Biochemist: Which surface does this 64-residue minibinder cover on its target, a DUF2513 domain-containing protein from Vibrionaceae?

Target: MRNLDVFNCAVVEIFHLCLHNFPVDTDIVTGDLAVKVSEYFEEQDGEDFFYQFLEIEKICTYTLSWLHNEDYIRFNRYSATESRAVLTEKGLNAVNSVPKSIKGEKTFKDIFSGGILKLSQPILTGVVVEFFKQQLGNVS

Starting binder: MTARESRLLAVMFAIVLRDQPELATDEDFDEIERQAREDPDFRAVYNAPDFQANLRRAREVRAQ

Co-folded model of the target and the binder:
């Protein structure tokens, strides 16, 4: 299990949740997010299950903070156990763009609206990499 | 209850005990101990050192 693979899964799921409720803020519970993300990785048993899950939850927590710090989401309410998040203007504009390297007219919003369960891990990685790469091009 | 569901239940207890130990009731502690006695998949997570640390911390908070 690689940290970047966990990050990519978390990004897709966070955007999925925010898009579903936009413009109403959405309740992102990092434990529930980690349950969903953990489905992409080989299940461990015994105490290894616990430590793998804690690592996934940790990465999910930092992914949420990173998306906020990079101005893709904004927190309307924040507590130790709950974050009320909504896409910023930057986040909304980014997800409404069309991936340059993918043939067709699907936006990132269309791709993310199905959640992570609709994407294989290699496709999910490629979409997330393209998403952030395009934002660097757009800013400049 | 599947093995995964049992492990997740244990992990969810651990997270609540870590983040909101003041919410744990005597009934919650009793349920944790019952699950650990009766369910080997729960017990395997329950036995992790960090789970035991969360449990001890929560019991100390409760005793205050």
């Amino acid at each position: 299990m690689r940290n970047l693979d966990v990050f990519n899964c978390a990004v897709v799921e966070i955007f999925h949740l925010c898009l579903h409720n936009f413009p109403v803020d959405t309740d992102i519970v990092t434990g529930d997010l980690a349950v969903k993300v953990s489905e992409y990785f080989e299940e461990q048993d015994g105490e290894d299950f616990f430590y793998q899950f804690l690592e996934i939850e940790k990465i999910c927590t930092y992914t949420l903070s990173w998306l906020h710090n990079e101005d893709y989401i904004r927190f309307n309410r924040y507590s130790a156990t709950e974050s009320r998040a909504v896409l910023t203007e930057k986040g909304l504009n980014a997800v409404n763009s069309v991936p340059k390297s993918i043939k067709g007219e699907k936006t990132f919003k269309d791709i993310f609206s199905g959640g992570i369960l609709k994407l294989s891990q290699p496709i999910l990685t490629g979409v997330v990499v393209e998403f952030f790469k395009q934002q660097l091009g757009n800013v400049s | 209850m599947t093995a995964r569901e049992s492990r997740l239940l244990a992990v969810m207890f651990a997270i609540v005990l870590r983040d909101q130990p003041e919410l744990a009731t005597d009934e919650d502690f009793d349920e944790i101990e019952r699950q650990a006695r009766e369910d080997p998949d729960f017990r395997a997570v329950y036995n992790a050192p960090d789970f035991q640390a969360n449990l001890r911390r929560a019991r100390e908070v409760r005793a205050q």

Structural biologist: A largely helical patch, where the target's V35, F49, F50, Y51 and F53 form a hydrophobic surface bordered by acidic E43, D45 and E57. All structures and binding effects here are computed predictions, not measurements.

Biochemist: In the first round, binder R18 forms a salt bridge with target E57, and binder V45 touches target F50. Is R18N/V45L predicted to strengthen or weaken binding?

Structural biologist: To weaken it greatly, with no reliable pose. Asparagine cannot keep the salt bridge, and leucine may fit poorly, but either mutation could be responsible.

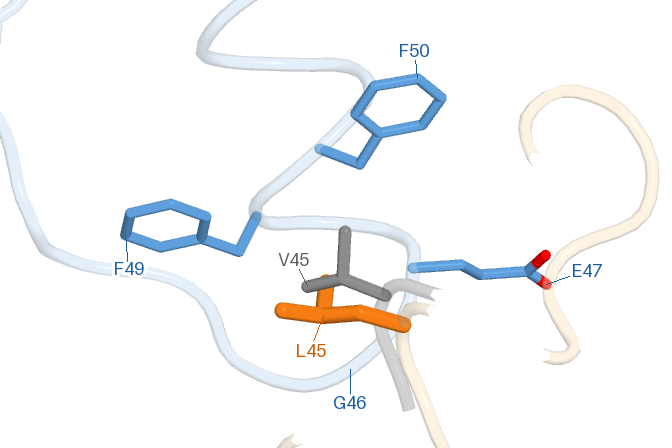
V45L overlaid on the parent's pose, with the old side chain gray, the new one orange, and target G46, E47, F49 and F50 blue. Here and below, any dashes link polar atoms that lie close in one sampled model; only those that persist from model to model count as bonds in the text.

Biochemist: Binder R4 hydrogen-bonds to target S38 and touches E43, while binder L8 meets target V35, F49 and F53. Will R4E/L8V let the binder engage more strongly?

Structural biologist: No, far less strongly in the prediction, and its placement becomes uncertain. Glutamate may repel the acidic border, while valine offers less hydrophobic reach.

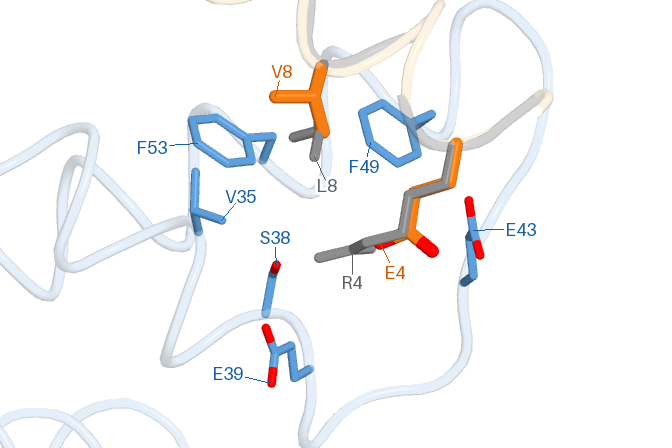
R4E/L8V overlaid on the parent's pose near target V35, S38, E43 and F49.

Biochemist: Binder A14 rests against target F50. Would L8R/A14D, replacing it and that same leucine, leave binding unaffected?

Structural biologist: No, predicted binding drops sharply, with no convincing complex. Both mutations put charges against hydrophobic surface, where shedding water is probably costly.

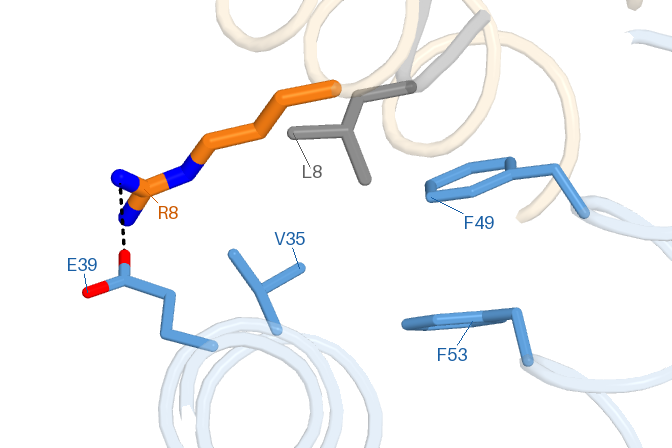
L8R beside target V35, E39, F49 and F53.

Biochemist: The binder's loop residue A48 touches target E47, F50 and Y51; binder N54 has no steady contact. Is binding gained or reduced with A48T/N54R?

Structural biologist: Greatly reduced, by prediction. No dependable pose emerges, though branched threonine might crowd a spot that suits alanine.

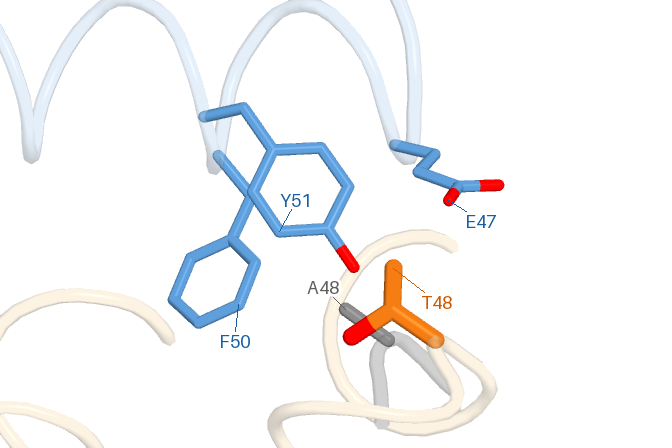
A48T beside target E47, F50 and Y51.

Biochemist: Binder V11 touches target F49, F50 and F53, and binder F51 also meets that F50. Should I expect V11A/F51L to boost binding?

Structural biologist: No, expect about the same, so the parent sequence stays. Alanine keeps only target F53, and leucine still reaches F50. Binder R7 gains a salt bridge to target D45, and binder M12 reaches target G31 and V35, perhaps offsetting lost packing.

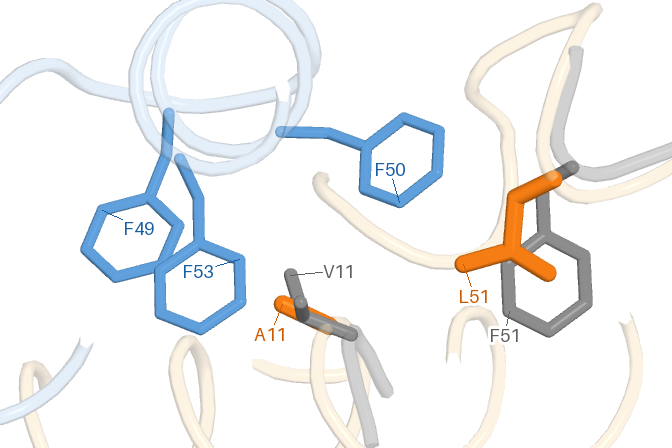
V11A/F51L beside target F49, F50 and F53.

Biochemist: Binder L8 still lies against target V35, F49 and F53, and binder V45 against target F50. Does L8I/V45I impair binding?

Structural biologist: No, it improves predicted binding and becomes the parent sequence. I8 keeps only target V35, and I45 holds target F50. Binder M12 shifts from target F53 to G31, and binder Q20 reaches target A80. Isoleucine's shape may fit better at either site.

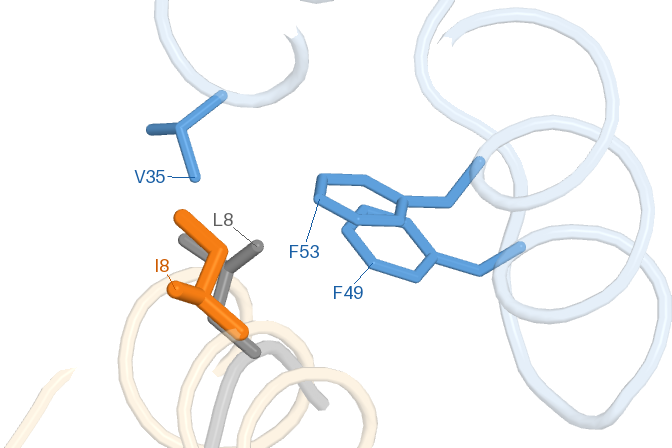
L8I beside target V35, F49 and F53.

Biochemist: Binder Q35, in helix 2, has no steady contact, while the new I45 touches target F50. Is Q35R/I45V predicted to strengthen or weaken binding?

Structural biologist: To weaken it. Valine still meets target F50, but binder A44 loses target G46. This suggests isoleucine's extra carbon helps, although Q35R could also contribute.

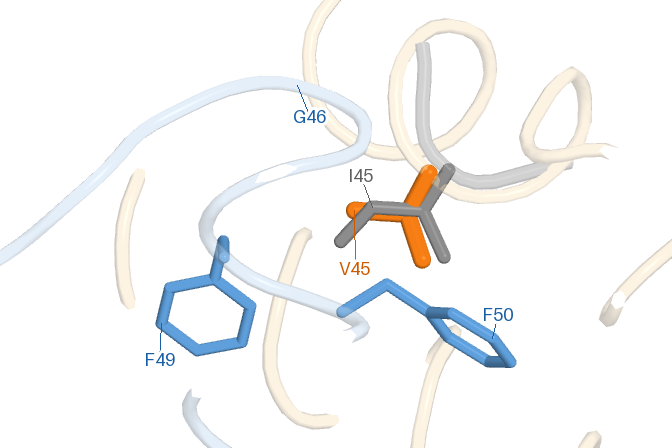
I45V beside target G46, F49 and F50.

Biochemist: Binder R4 now hydrogen-bonds to target S38 and the V35 backbone and touches E43; binder V11 meets the three target phenylalanines. Will R4Y/V11M make engagement stronger?

Structural biologist: No, modelled engagement is far weaker. Tyrosine keeps the S38 bond and touches target F49, but loses the backbone bond and E43. Methionine adds target L54, while binder M12, I15 and Q20 each lose a contact. Losing the positive charge, or crowding the centre, may outweigh the new packing.

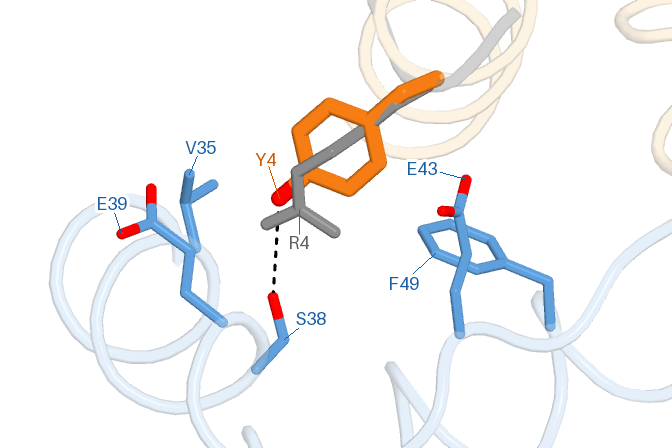
R4Y beside target V35, S38, E43 and F49.

Biochemist: Neither T2 nor V16 of the binder touches the target steadily. Is it true that T2S/V16R would leave binding unaffected?

Structural biologist: No, predicted binding rises, and this becomes the parent sequence. Neither new residue makes steady contact. Binder I15 gains target L54, while binder Q20 loses target A80 and T81. These contacts don't explain the improvement.

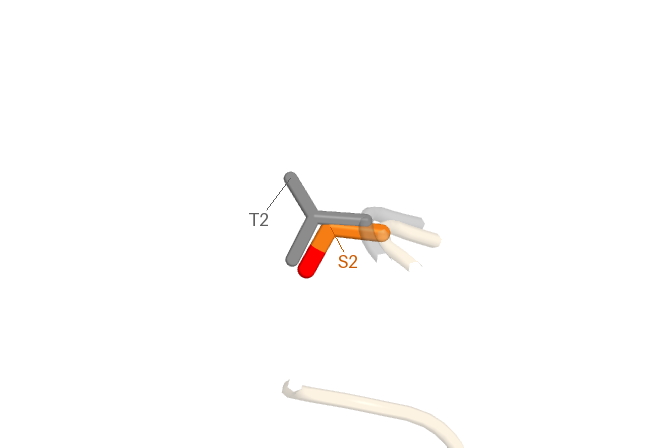
T2S, with no target residue close enough to draw.

Biochemist: Binder R7 forms a salt bridge with target E43 and touches D45 and F49; binder A48 meets target F50 and Y51. Is binding gained or reduced with R7I/A48T?

Structural biologist: Predicted binding is much reduced, without a trustworthy pose. Isoleucine cannot make the salt bridge, but A48T has now appeared in two steep declines, so both are suspects.

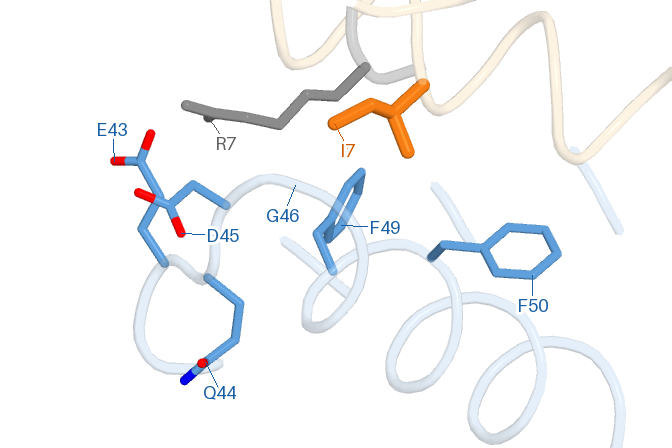
R7I beside target E43, D45 and F49.

Biochemist: Should I expect a boost from R7A/I45P, replacing that bridging arginine and the isoleucine on target F50?

Structural biologist: No, expect a large decline. Alanine retains only target F49, and proline touches target G46 and F50. The missing salt bridge probably hurts, and proline may strain the binder's third helix.

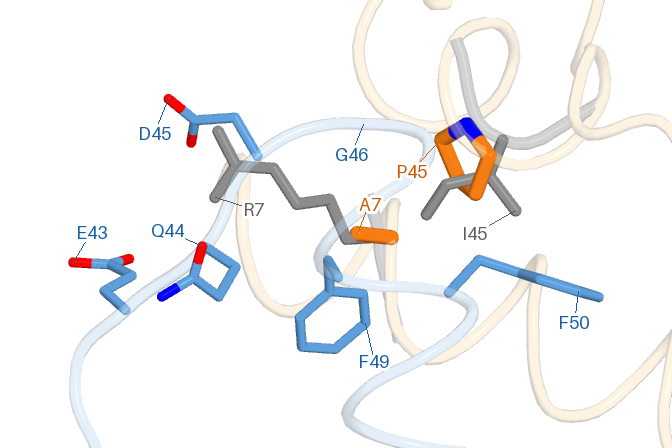
R7A/I45P beside target E43, G46, F49 and F50.

Biochemist: Binder L9 has no steady contact, and binder M12 touches target G31. Does L9K/M12L impair binding?

Structural biologist: No, computed binding improves, and both mutations join the parent sequence. K9 makes no steady contact, while L12 covers target G31 and V35. Binder Q20 gains packing against target T81 and binder I45 against target F49, though binder I15 loses target L54. Leucine may seat helix 1 better, and lysine may suit an acidic target.

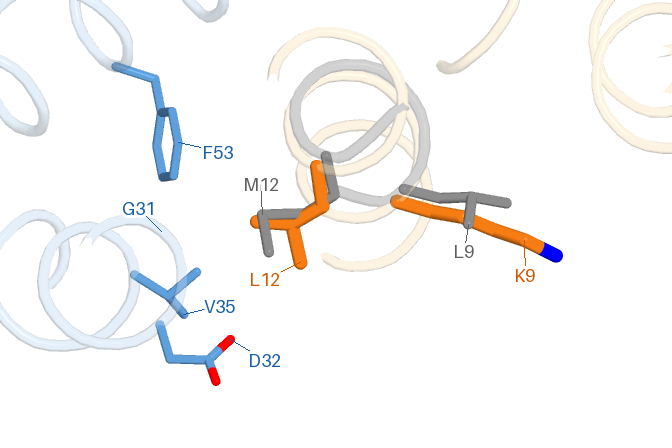
L9K/M12L with target G31, D32, V35 and F53.

Biochemist: Binder D50 touches target F50 and Y51, with a backbone hydrogen bond to the latter. Is L12S/D50Y, which also replaces the leucine on target G31 and V35, predicted to strengthen or weaken binding?

Structural biologist: To weaken it. Serine has no steady contact, and tyrosine keeps target F50 but trades Y51 for L54. Binder I45 also loses target F49. Lost packing or the lost hydrogen bond could explain it.

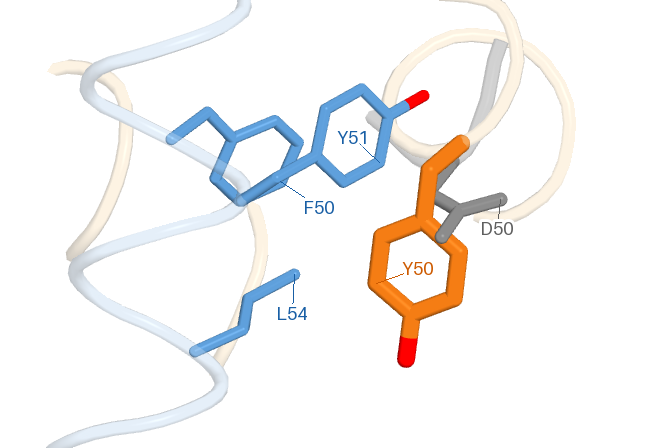
D50Y beside target F50, Y51 and L54.

Biochemist: Binder Q20 hydrogen-bonds to target T81, and binder R7 still pairs with target E43. Will R7P/Q20L let the binder engage more strongly?

Structural biologist: No, it is predicted to engage far less strongly, with no settled placement. Neither replacement can make those polar interactions, and proline may distort helix 1.

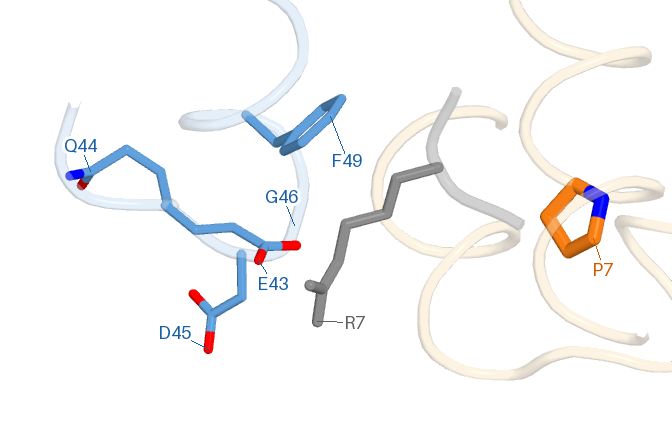
R7P overlaid on the parent's pose near target E43, D45 and F49.

Biochemist: Binder D19 sits near the like-charged target E57, and binder I45 touches target F49 and F50. Would D19S/I45L leave binding unaffected?

Structural biologist: No, modelled binding falls steeply, and the pose is uncertain. Removing a repulsion ought to help, so suspicion falls on leucine, present at position 45 in an earlier large decline too. Neither round tests it alone.

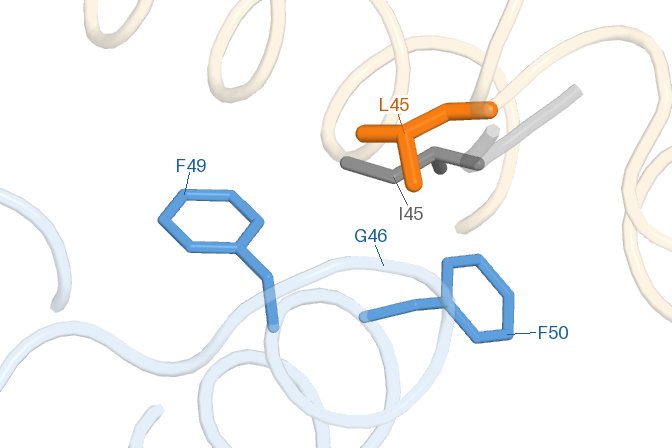
I45L beside target G46, F49 and F50.

Biochemist: Binder I15 rests on target F53 and E57. Is binding gained or reduced with I15V/I45K, which also replaces the isoleucine on target F49 and F50?

Structural biologist: Heavily reduced in the prediction, with no credible pose. Valine may underfill its site, and lysine probably brings a charge into hydrophobic packing.

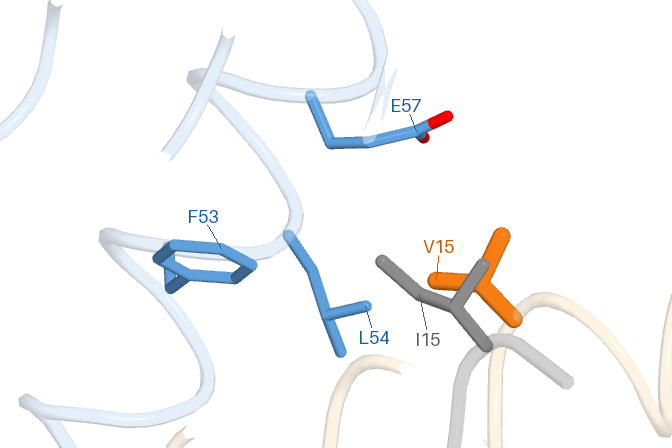
I15V beside target F53, L54 and E57.

Biochemist: Which design comes out best overall?

Structural biologist: The one carrying L8I/V45I, T2S/V16R and L9K/M12L. Its predicted binding is far better than the starting binder's, and its interface is confidently modelled.

Final binder: MSARESRIKAVLFAIRLRDQPELATDEDFDEIERQAREDPDFRAIYNAPDFQANLRRAREVRAQ

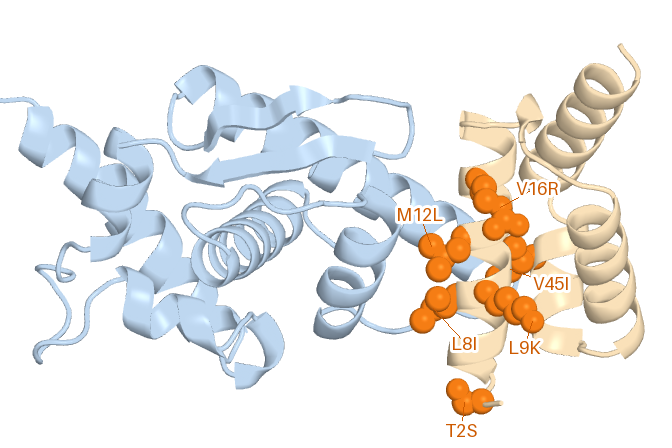
The final complex, with the target pale blue, the binder pale orange and side chains differing from the start as orange spheres.

Biochemist: So what does this target want from a binder?

Structural biologist: The predictions favor well-fitted hydrophobic side chains: binder I8 and L12 over target V35, binder V11 and I15 over target F53, and binder I45 over target F49 and F50, with small A14 and A48 alongside. The binder tolerates smaller residues at 11 and 51 together.

Around that core, they favor binder arginines at 4, 7 and 18, facing target S38, E43 and E57 respectively, and keeping the hydrogen bonds from binder Q20 to target T81 and binder D50 to target Y51.

Because the mutations come in pairs, each preference is an inference. Still, the predictions argue against removing those arginines, putting charges at binder positions 8, 14 or 45, introducing proline into the contacting helices, or using serine at 12, leucine at 45 or threonine at 48.